Q: A lone methionine sits partway along the helical stretch of this site, among hydrophobic and charged neighbours. The target is UPF0291 protein B5F36_10735 from Eubacteriales, possibly just one domain of it, and the binder is a 93-residue minibinder.

Target sequence: MTEEKIRRISQLAQKSRTAAGLTEEEKAEQAALRREYIDAMKQSLKAQLDNTVVIDPDGKPRRLHPRS

Starting binder: SALEAIARNFFALFAFLVEQGGDENHPDILELSRKVLSYLEGTTIARLDEVERGLRQSIDAKTGEHAPAIARAANRVIRSLARMKERIRRAAQ

Folding the sequences together gives this model.
Amino acid sequence: MTEEKIRRISQLAQKSRTAAGLTEEEKAEQAALRREYIDAMKQSLKAQLDNTVVIDPDGKPRRLHPRS
Amino acid sequence: SALEAIARNFFALFAFLVEQGGDENHPDILELSRKVLSYLEGTTIARLDEVERGLRQSIDAKTGEHAPAIARAANRVIRSLARMKERIRRAAQ
Repeated sequence: MTEEKIRRISQLAQKSRTAAGLTEEEKAEQAALRREYIDAMKQSLKAQLDNTVVIDPDGKPRRLHPRS
Repeated sequence: SALEAIARNFFALFAFLVEQGGDENHPDILELSRKVLSYLEGTTIARLDEVERGLRQSIDAKTGEHAPAIARAANRVIRSLARMKERIRRAAQ
């Protein structure tokens, strides 16, 4: 997810609140960019959680893992 | 801490979702909240406090038109953390 795409998401959000709103092409672009950003951030957060190591009370390192 | 950083990144995604036309009940916010909480099942009170601290710091720093809605979403997670801490305390009896 590039800085250019992040900036474009903000521009589209601002334009969507104006009286003119977004064209159909811009709405499709917004949806695609928004979905890409959300998926990238979910993936990044999952990776952080999966790689998090905590120290148990006995002093031993342990990875977090999701409750099944 | 790593858990505080995770909490801040989690909050940033809440903020993005609300600011992009969602609300605090957006399905992605609810799904993300459940996923993060599932990683915290069976952890310690100290680690839950780290996550809560990161969320509260983010709430305190957040400004703008959408800050109240974002704070409501984050506070829902904080209430879930509180319930998890209470369960741990009871189990230690």

How do they fit together?

A: The structures and the effects on binding all come from computation, not experiment. The binder's first two helices lie along the target from Arg34 to Asp50, and the end of the second reaches the target loop from Leu64 to Arg67. Each trial alters the best binder so far, the baseline, and is compared with it.

Q: Does L13K strengthen the binder's hold on the target?

A: No, predicted binding stays roughly where it was. In the binder's first helix, Leu13 rests against that methionine, the target's Met41. Lysine keeps the contact, plausibly through the hydrocarbon part of its side chain. The starting design remains the baseline.

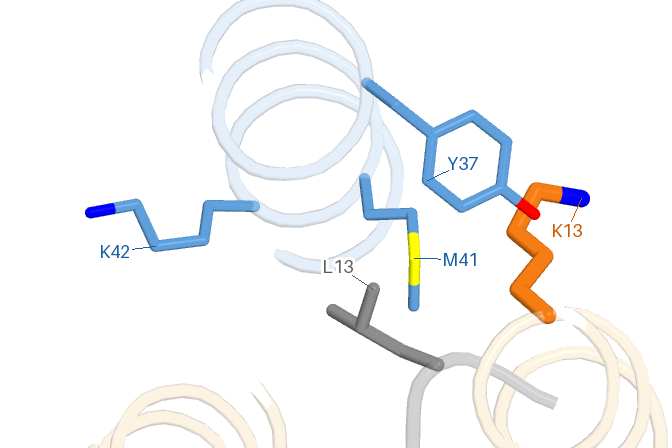
L13K near target Tyr37, Met41 and Lys42, with the old side chain gray, the new one orange and target residues blue. Dashes in these pictures mark polar contacts in a single prediction; the discussion ignores those that don't recur across predictions.

Q: Say we put D28R and Y39M into the binder. Gain, loss, or no real change?

A: A large predicted loss. Both sit in the second helix, where Asp28 forms salt bridges with target Arg35 and Lys42, and Tyr39 nestles among target Leu49, Asp50, Leu64, His65 and Pro66. The variant cannot be placed reliably, so its contacts are unknown. Arginine facing positive charges may be repelled, but neither change is isolated, and both are dropped.

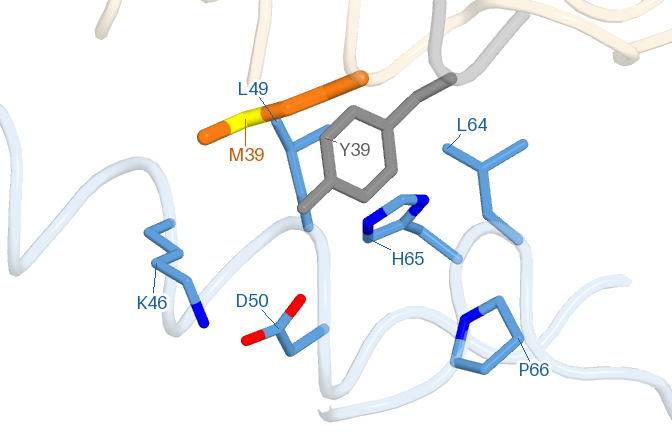
Y39M with target Leu49, Asp50, Leu64, His65 and Pro66.

Q: Does S38L reduce how well the binder holds on?

A: No, the modelled hold is essentially unaffected. This second-helix position hydrogen-bonds to target Arg67 backbone to backbone, which leucine does just as serine does. The baseline keeps Ser38.

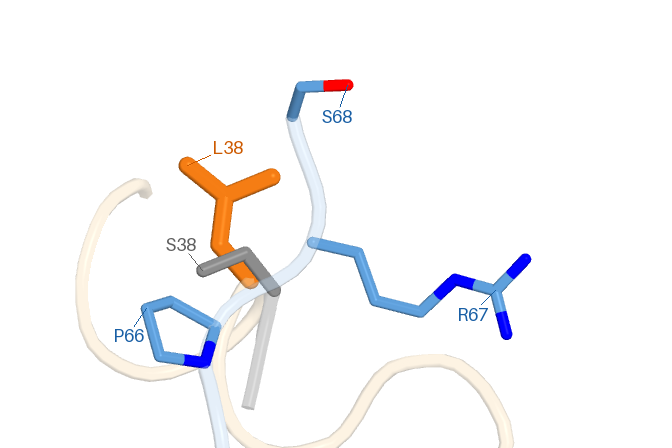
S38L beside target Pro66, Arg67 and Ser68.

Q: Do F16R and Y39F reduce the binder's affinity?

A: Yes, predicted affinity decreases. Binder Phe16, in the first helix, lies against target Ile9 and Tyr37, a hydrophobic patch that may suit arginine poorly. Phenylalanine at binder position 39 lacks the hydroxyl that can bond to target Asp50. With no dependable model of this complex, either explanation is an inference. Neither change is kept.

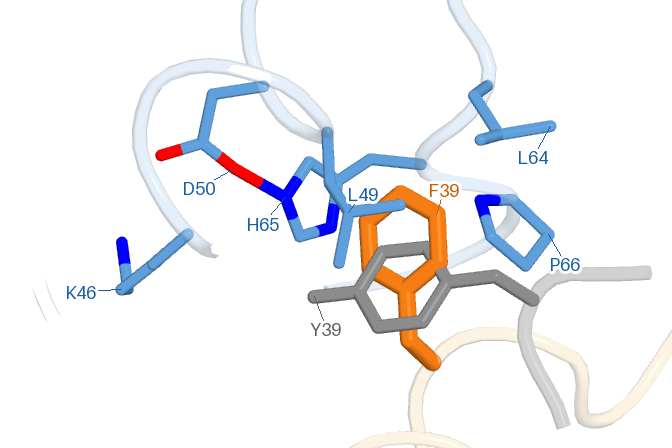
Y39F with target Leu49, Asp50, Leu64, His65 and Pro66.

Q: Could I6L with L32M weaken the interaction?

A: Unlikely; the pair is predicted to strengthen it. In the first helix, Leu6 retains isoleucine's contacts with target Gln48 and Leu49 and adds Leu45. In the second, Leu32 meets only target Leu45, whereas the longer, flexible Met32 also reaches Lys42 and Lys46. Broader packing may explain the gain, though this trial cannot divide the credit. Both changes enter the baseline.

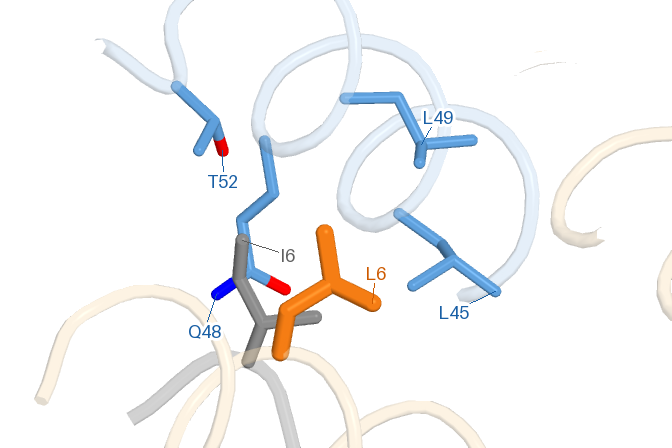
I6L among target Leu45, Gln48, Leu49 and Thr52.

Q: Tell me whether F10L with Y39N affects binding.

A: It doesn't appear to in the predictions. Leu10, in the first helix, takes over phenylalanine's contact with target Leu45. Asn39 still touches target Leu49 but gives up Asp50 and the loop. The tyrosine's extensive contacts thus seem dispensable, at least alongside F10L. The baseline stands.

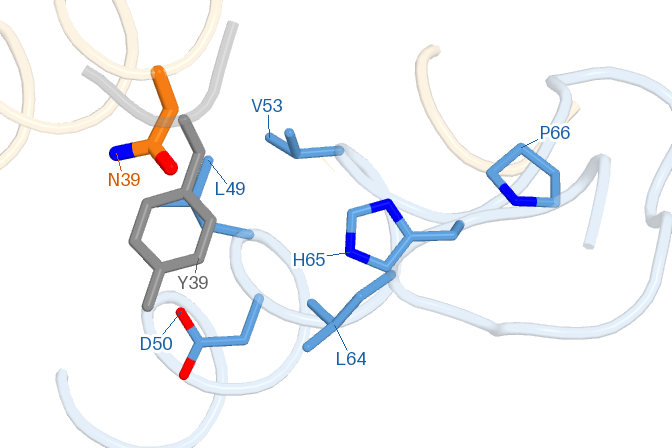
Y39N with target Leu49, Asp50, Val53, Leu64, His65 and Pro66.

Q: Does L3M strengthen the hold?

A: No, computed binding stays about level. Near the start of the first helix, Leu3 touches target Thr52 and Val54, while methionine touches Thr52 and Leu64. That looks like an even trade of hydrophobic partners, and the binder keeps Leu3.

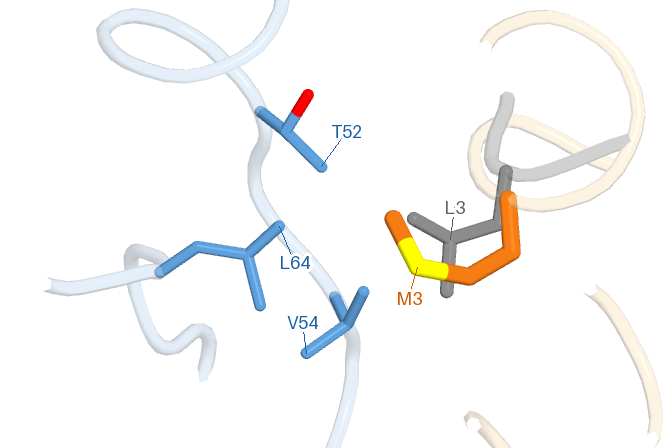
L3M near target Thr52, Val54 and Leu64.

Q: Say we introduce L6V and F16L. Gain, loss, or no real change?

A: No real change is predicted. The shorter Val6 loses target Leu45 but retains Gln48 and Leu49. Leu16 meets target Tyr37, Ile38 and Met41, just as Phe16 does in this baseline. Smaller hydrophobic side chains seem tolerated in this pairing, but they are not carried forward.

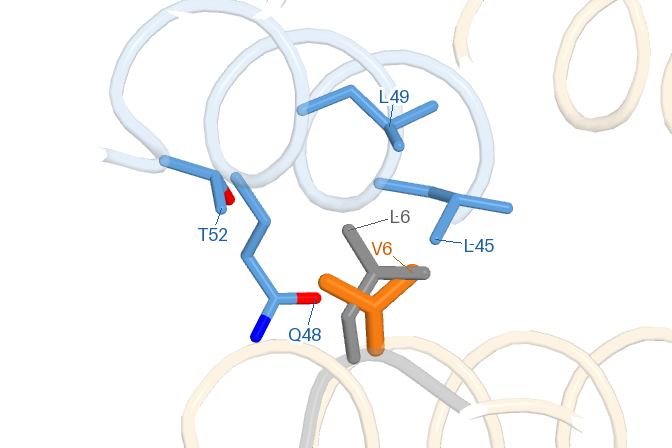
L6V among target Leu45, Gln48, Leu49 and Thr52.

Q: Does L6Q loosen the binder's hold?

A: Yes, the predicted hold is reduced. Glutamine stays against target Gln48 and Leu49 and loses Leu45. Valine has the same partners without an evident penalty, so the likelier cause is a polar amide lying against hydrophobic surface. Binder Asp28 and Met32 also lose packing against target Lys42 and Lys46, respectively. The change is dropped.

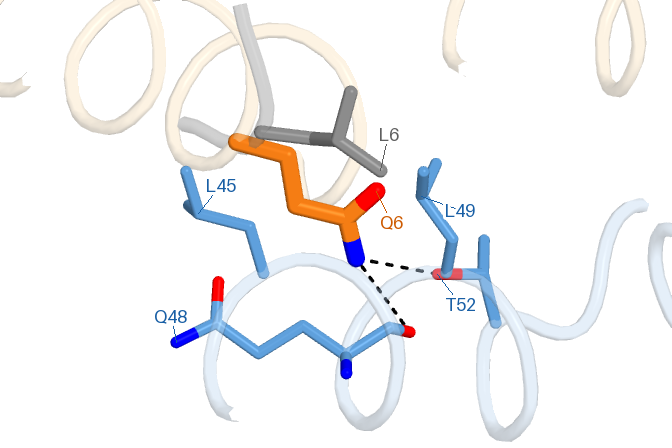
L6Q among target Leu45, Gln48, Leu49 and Thr52.

Q: Do L6I and T43V reduce affinity?

A: No, computed affinity increases. Binder position 6 returns to isoleucine, keeping target Gln48 and Leu49 but losing Leu45. In the loop after the second helix, Thr43 has no lasting target contact, while valine grazes target Val54, Arg62 and Leu64. Trading a hydroxyl for a methyl may suit that partly hydrophobic surface, but such faint contacts hardly explain the gain, and neither change is tested alone. Both join the baseline.

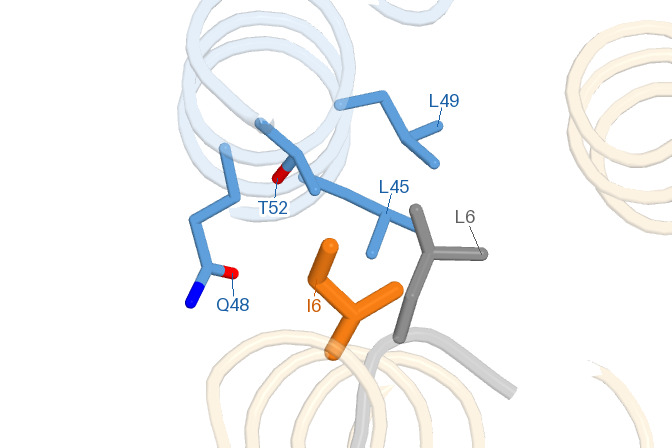
L6I among target Leu45, Gln48, Leu49 and Thr52.

Q: Could L3R with V36F weaken the interaction?

A: Yes, it is predicted to weaken it greatly. Binder Leu3 now only brushes target Thr52, Val54 and Leu64, and Val36, in the second helix, just reaches target Leu45 and Leu49. No trustworthy bound arrangement emerges for the variant. A bulky ring might crowd the helices, or a charge might sit badly at position 3. Both changes are discarded.

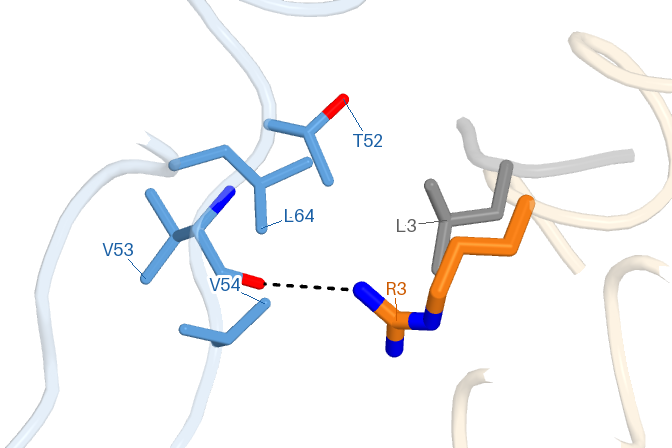
L3R near target Thr52, Val53, Val54 and Leu64.

Q: Tell me whether G21S with M32V affects binding.

A: Not appreciably, by the predictions. Binder position 21 lies in a loop and has no persistent target partner with either residue. Val32 loses methionine's contact with target Leu45 but stays against Lys42, which binder Asp28 now also leans on. The baseline keeps Gly21 and Met32.

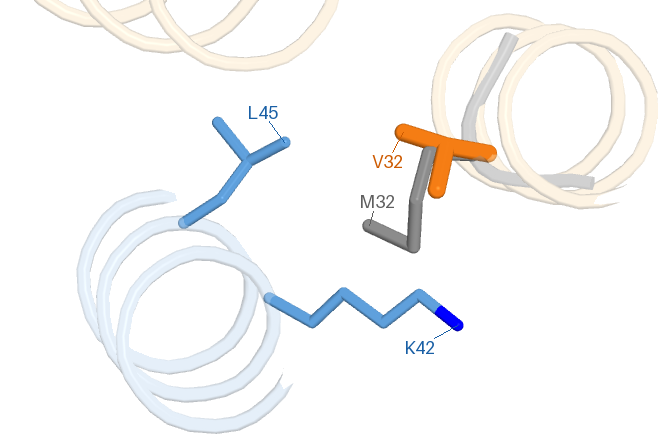
M32V beside target Lys42 and Leu45.

Q: Does M32L strengthen the hold?

A: No, predicted binding gets weaker. Leucine does the opposite of valine, keeping target Leu45 and losing Lys42. Together, the variants suggest that this position benefits from reaching the lysine, whose long hydrocarbon stem offers a packing surface. This isolated reversal also supports a role for methionine in the earlier gain from I6L with L32M. The binder keeps Met32.

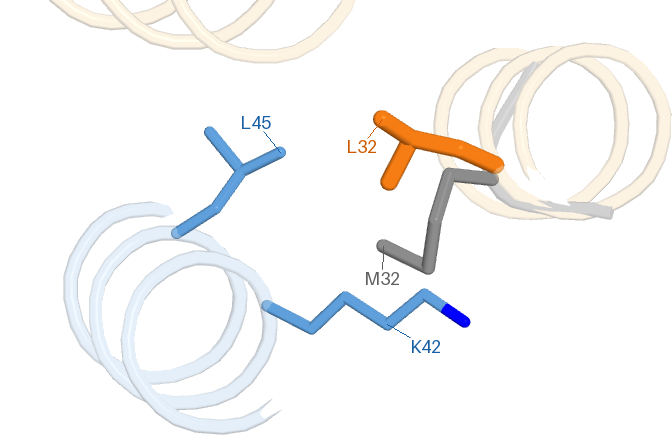
M32L beside target Lys42 and Leu45.

Q: Say we build in A2P and D23T. Gain, loss, or no real change?

A: No real change in computed binding. Binder Ala2 has no stable target contact, and proline, often tolerated at the start of a helix, only skims target Thr52. Binder loop position 23 makes no lasting contact either way. Neither change is adopted.

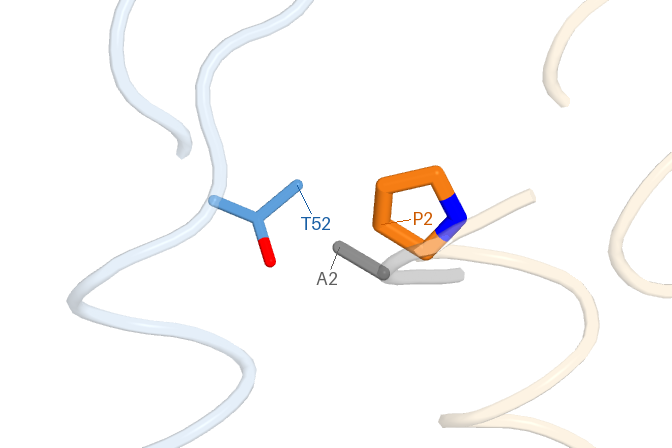
A2P near target Thr52.

Q: Does L17I reduce how well the binder holds on?

A: No, the modelled hold becomes firmer. Both side chains meet target Ile38 from the first helix, but with isoleucine, binder Asp28 also settles against target Ile38 and Lys42. Branching closer to the backbone may improve the local fit, although the contacts at position 17 do not reveal why. Ile17 enters the baseline.

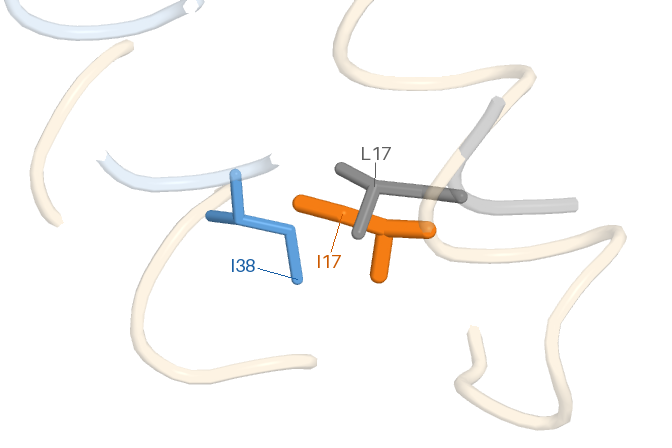
L17I beside target Ile38.

Q: Does Q20W reduce affinity?

A: Yes, affinity is predicted to decrease. At the end of the first helix, Gln20 lies against target Arg34 and makes both side-chain and backbone hydrogen bonds to it. Tryptophan keeps the packing and backbone bond and adds target Ile9, Ala13 and Gln30, but loses the side-chain bond. That polar link may be worth more than the added surface. The binder keeps Gln20.

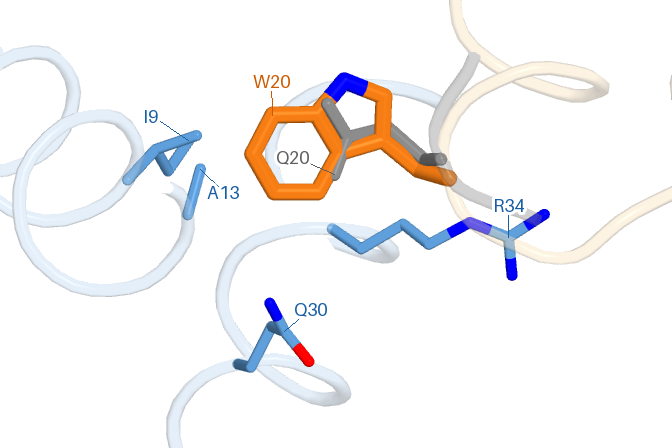
Q20W among target Ile9, Ala13, Gln30 and Arg34.

Q: Could E50Q with N75R weaken the interaction?

A: Unlikely; it is expected to stay similar. These positions, in the binder's third and fourth helices, have no consistent contact with the target before or after, which probably explains why the shift in charge matters little. The baseline is unchanged.

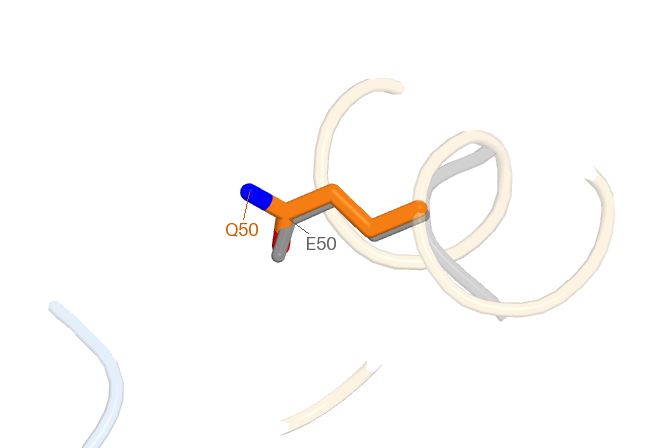
E50Q, with no target residue close enough to be drawn.

Q: Which design ranks best overall?

A: The one carrying L17I, L32M and T43V, with position 6 back at its starting isoleucine. Its predicted binding is far better than the starting design's, and its interface is modelled with confidence.

Final binder: SALEAIARNFFALFAFIVEQGGDENHPDILEMSRKVLSYLEGVTIARLDEVERGLRQSIDAKTGEHAPAIARAANRVIRSLARMKERIRRAAQ

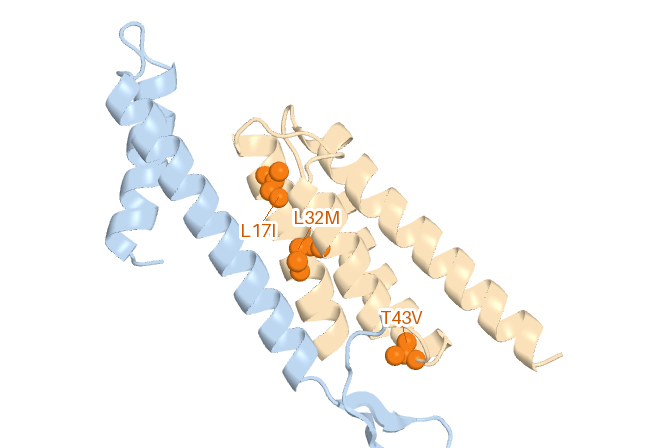
The whole final complex, with the target pale blue, the binder pale orange and side chains that differ from the start as orange spheres.

Q: What does this target want from a binder?

A: The predictions favor a hydrophobic face along the target's helix. Binder Ile6, Phe10, Leu13, Phe16 and Ile17 cover target Tyr37, Ile38, Met41, Leu45 and Leu49. Position 6 does best with a nonpolar side chain, and position 17 prefers isoleucine to leucine, while position 13 tolerates lysine. At binder position 32, methionine spans target Lys42 and Leu45 and outranks leucine. Binder Val43 is favored too, though only as tested together with Ile6.

Polar contacts border that face. Binder Gln20 hydrogen-bonds to target Arg34, binder Asp28 pairs with target Arg35 and Lys42, and binder Glu31, never varied, pairs with the same lysine. The binder's Tyr39 has broad contacts but seems replaceable in some settings, and its position 38 bonds through the backbone with either serine or leucine.

The predictions argue against glutamine at binder position 6, tryptophan at 20 and leucine at 32. They also disfavor D28R with Y39M, F16R with Y39F, and L3R with V36F, although in those pairs the blame cannot be placed on either change alone.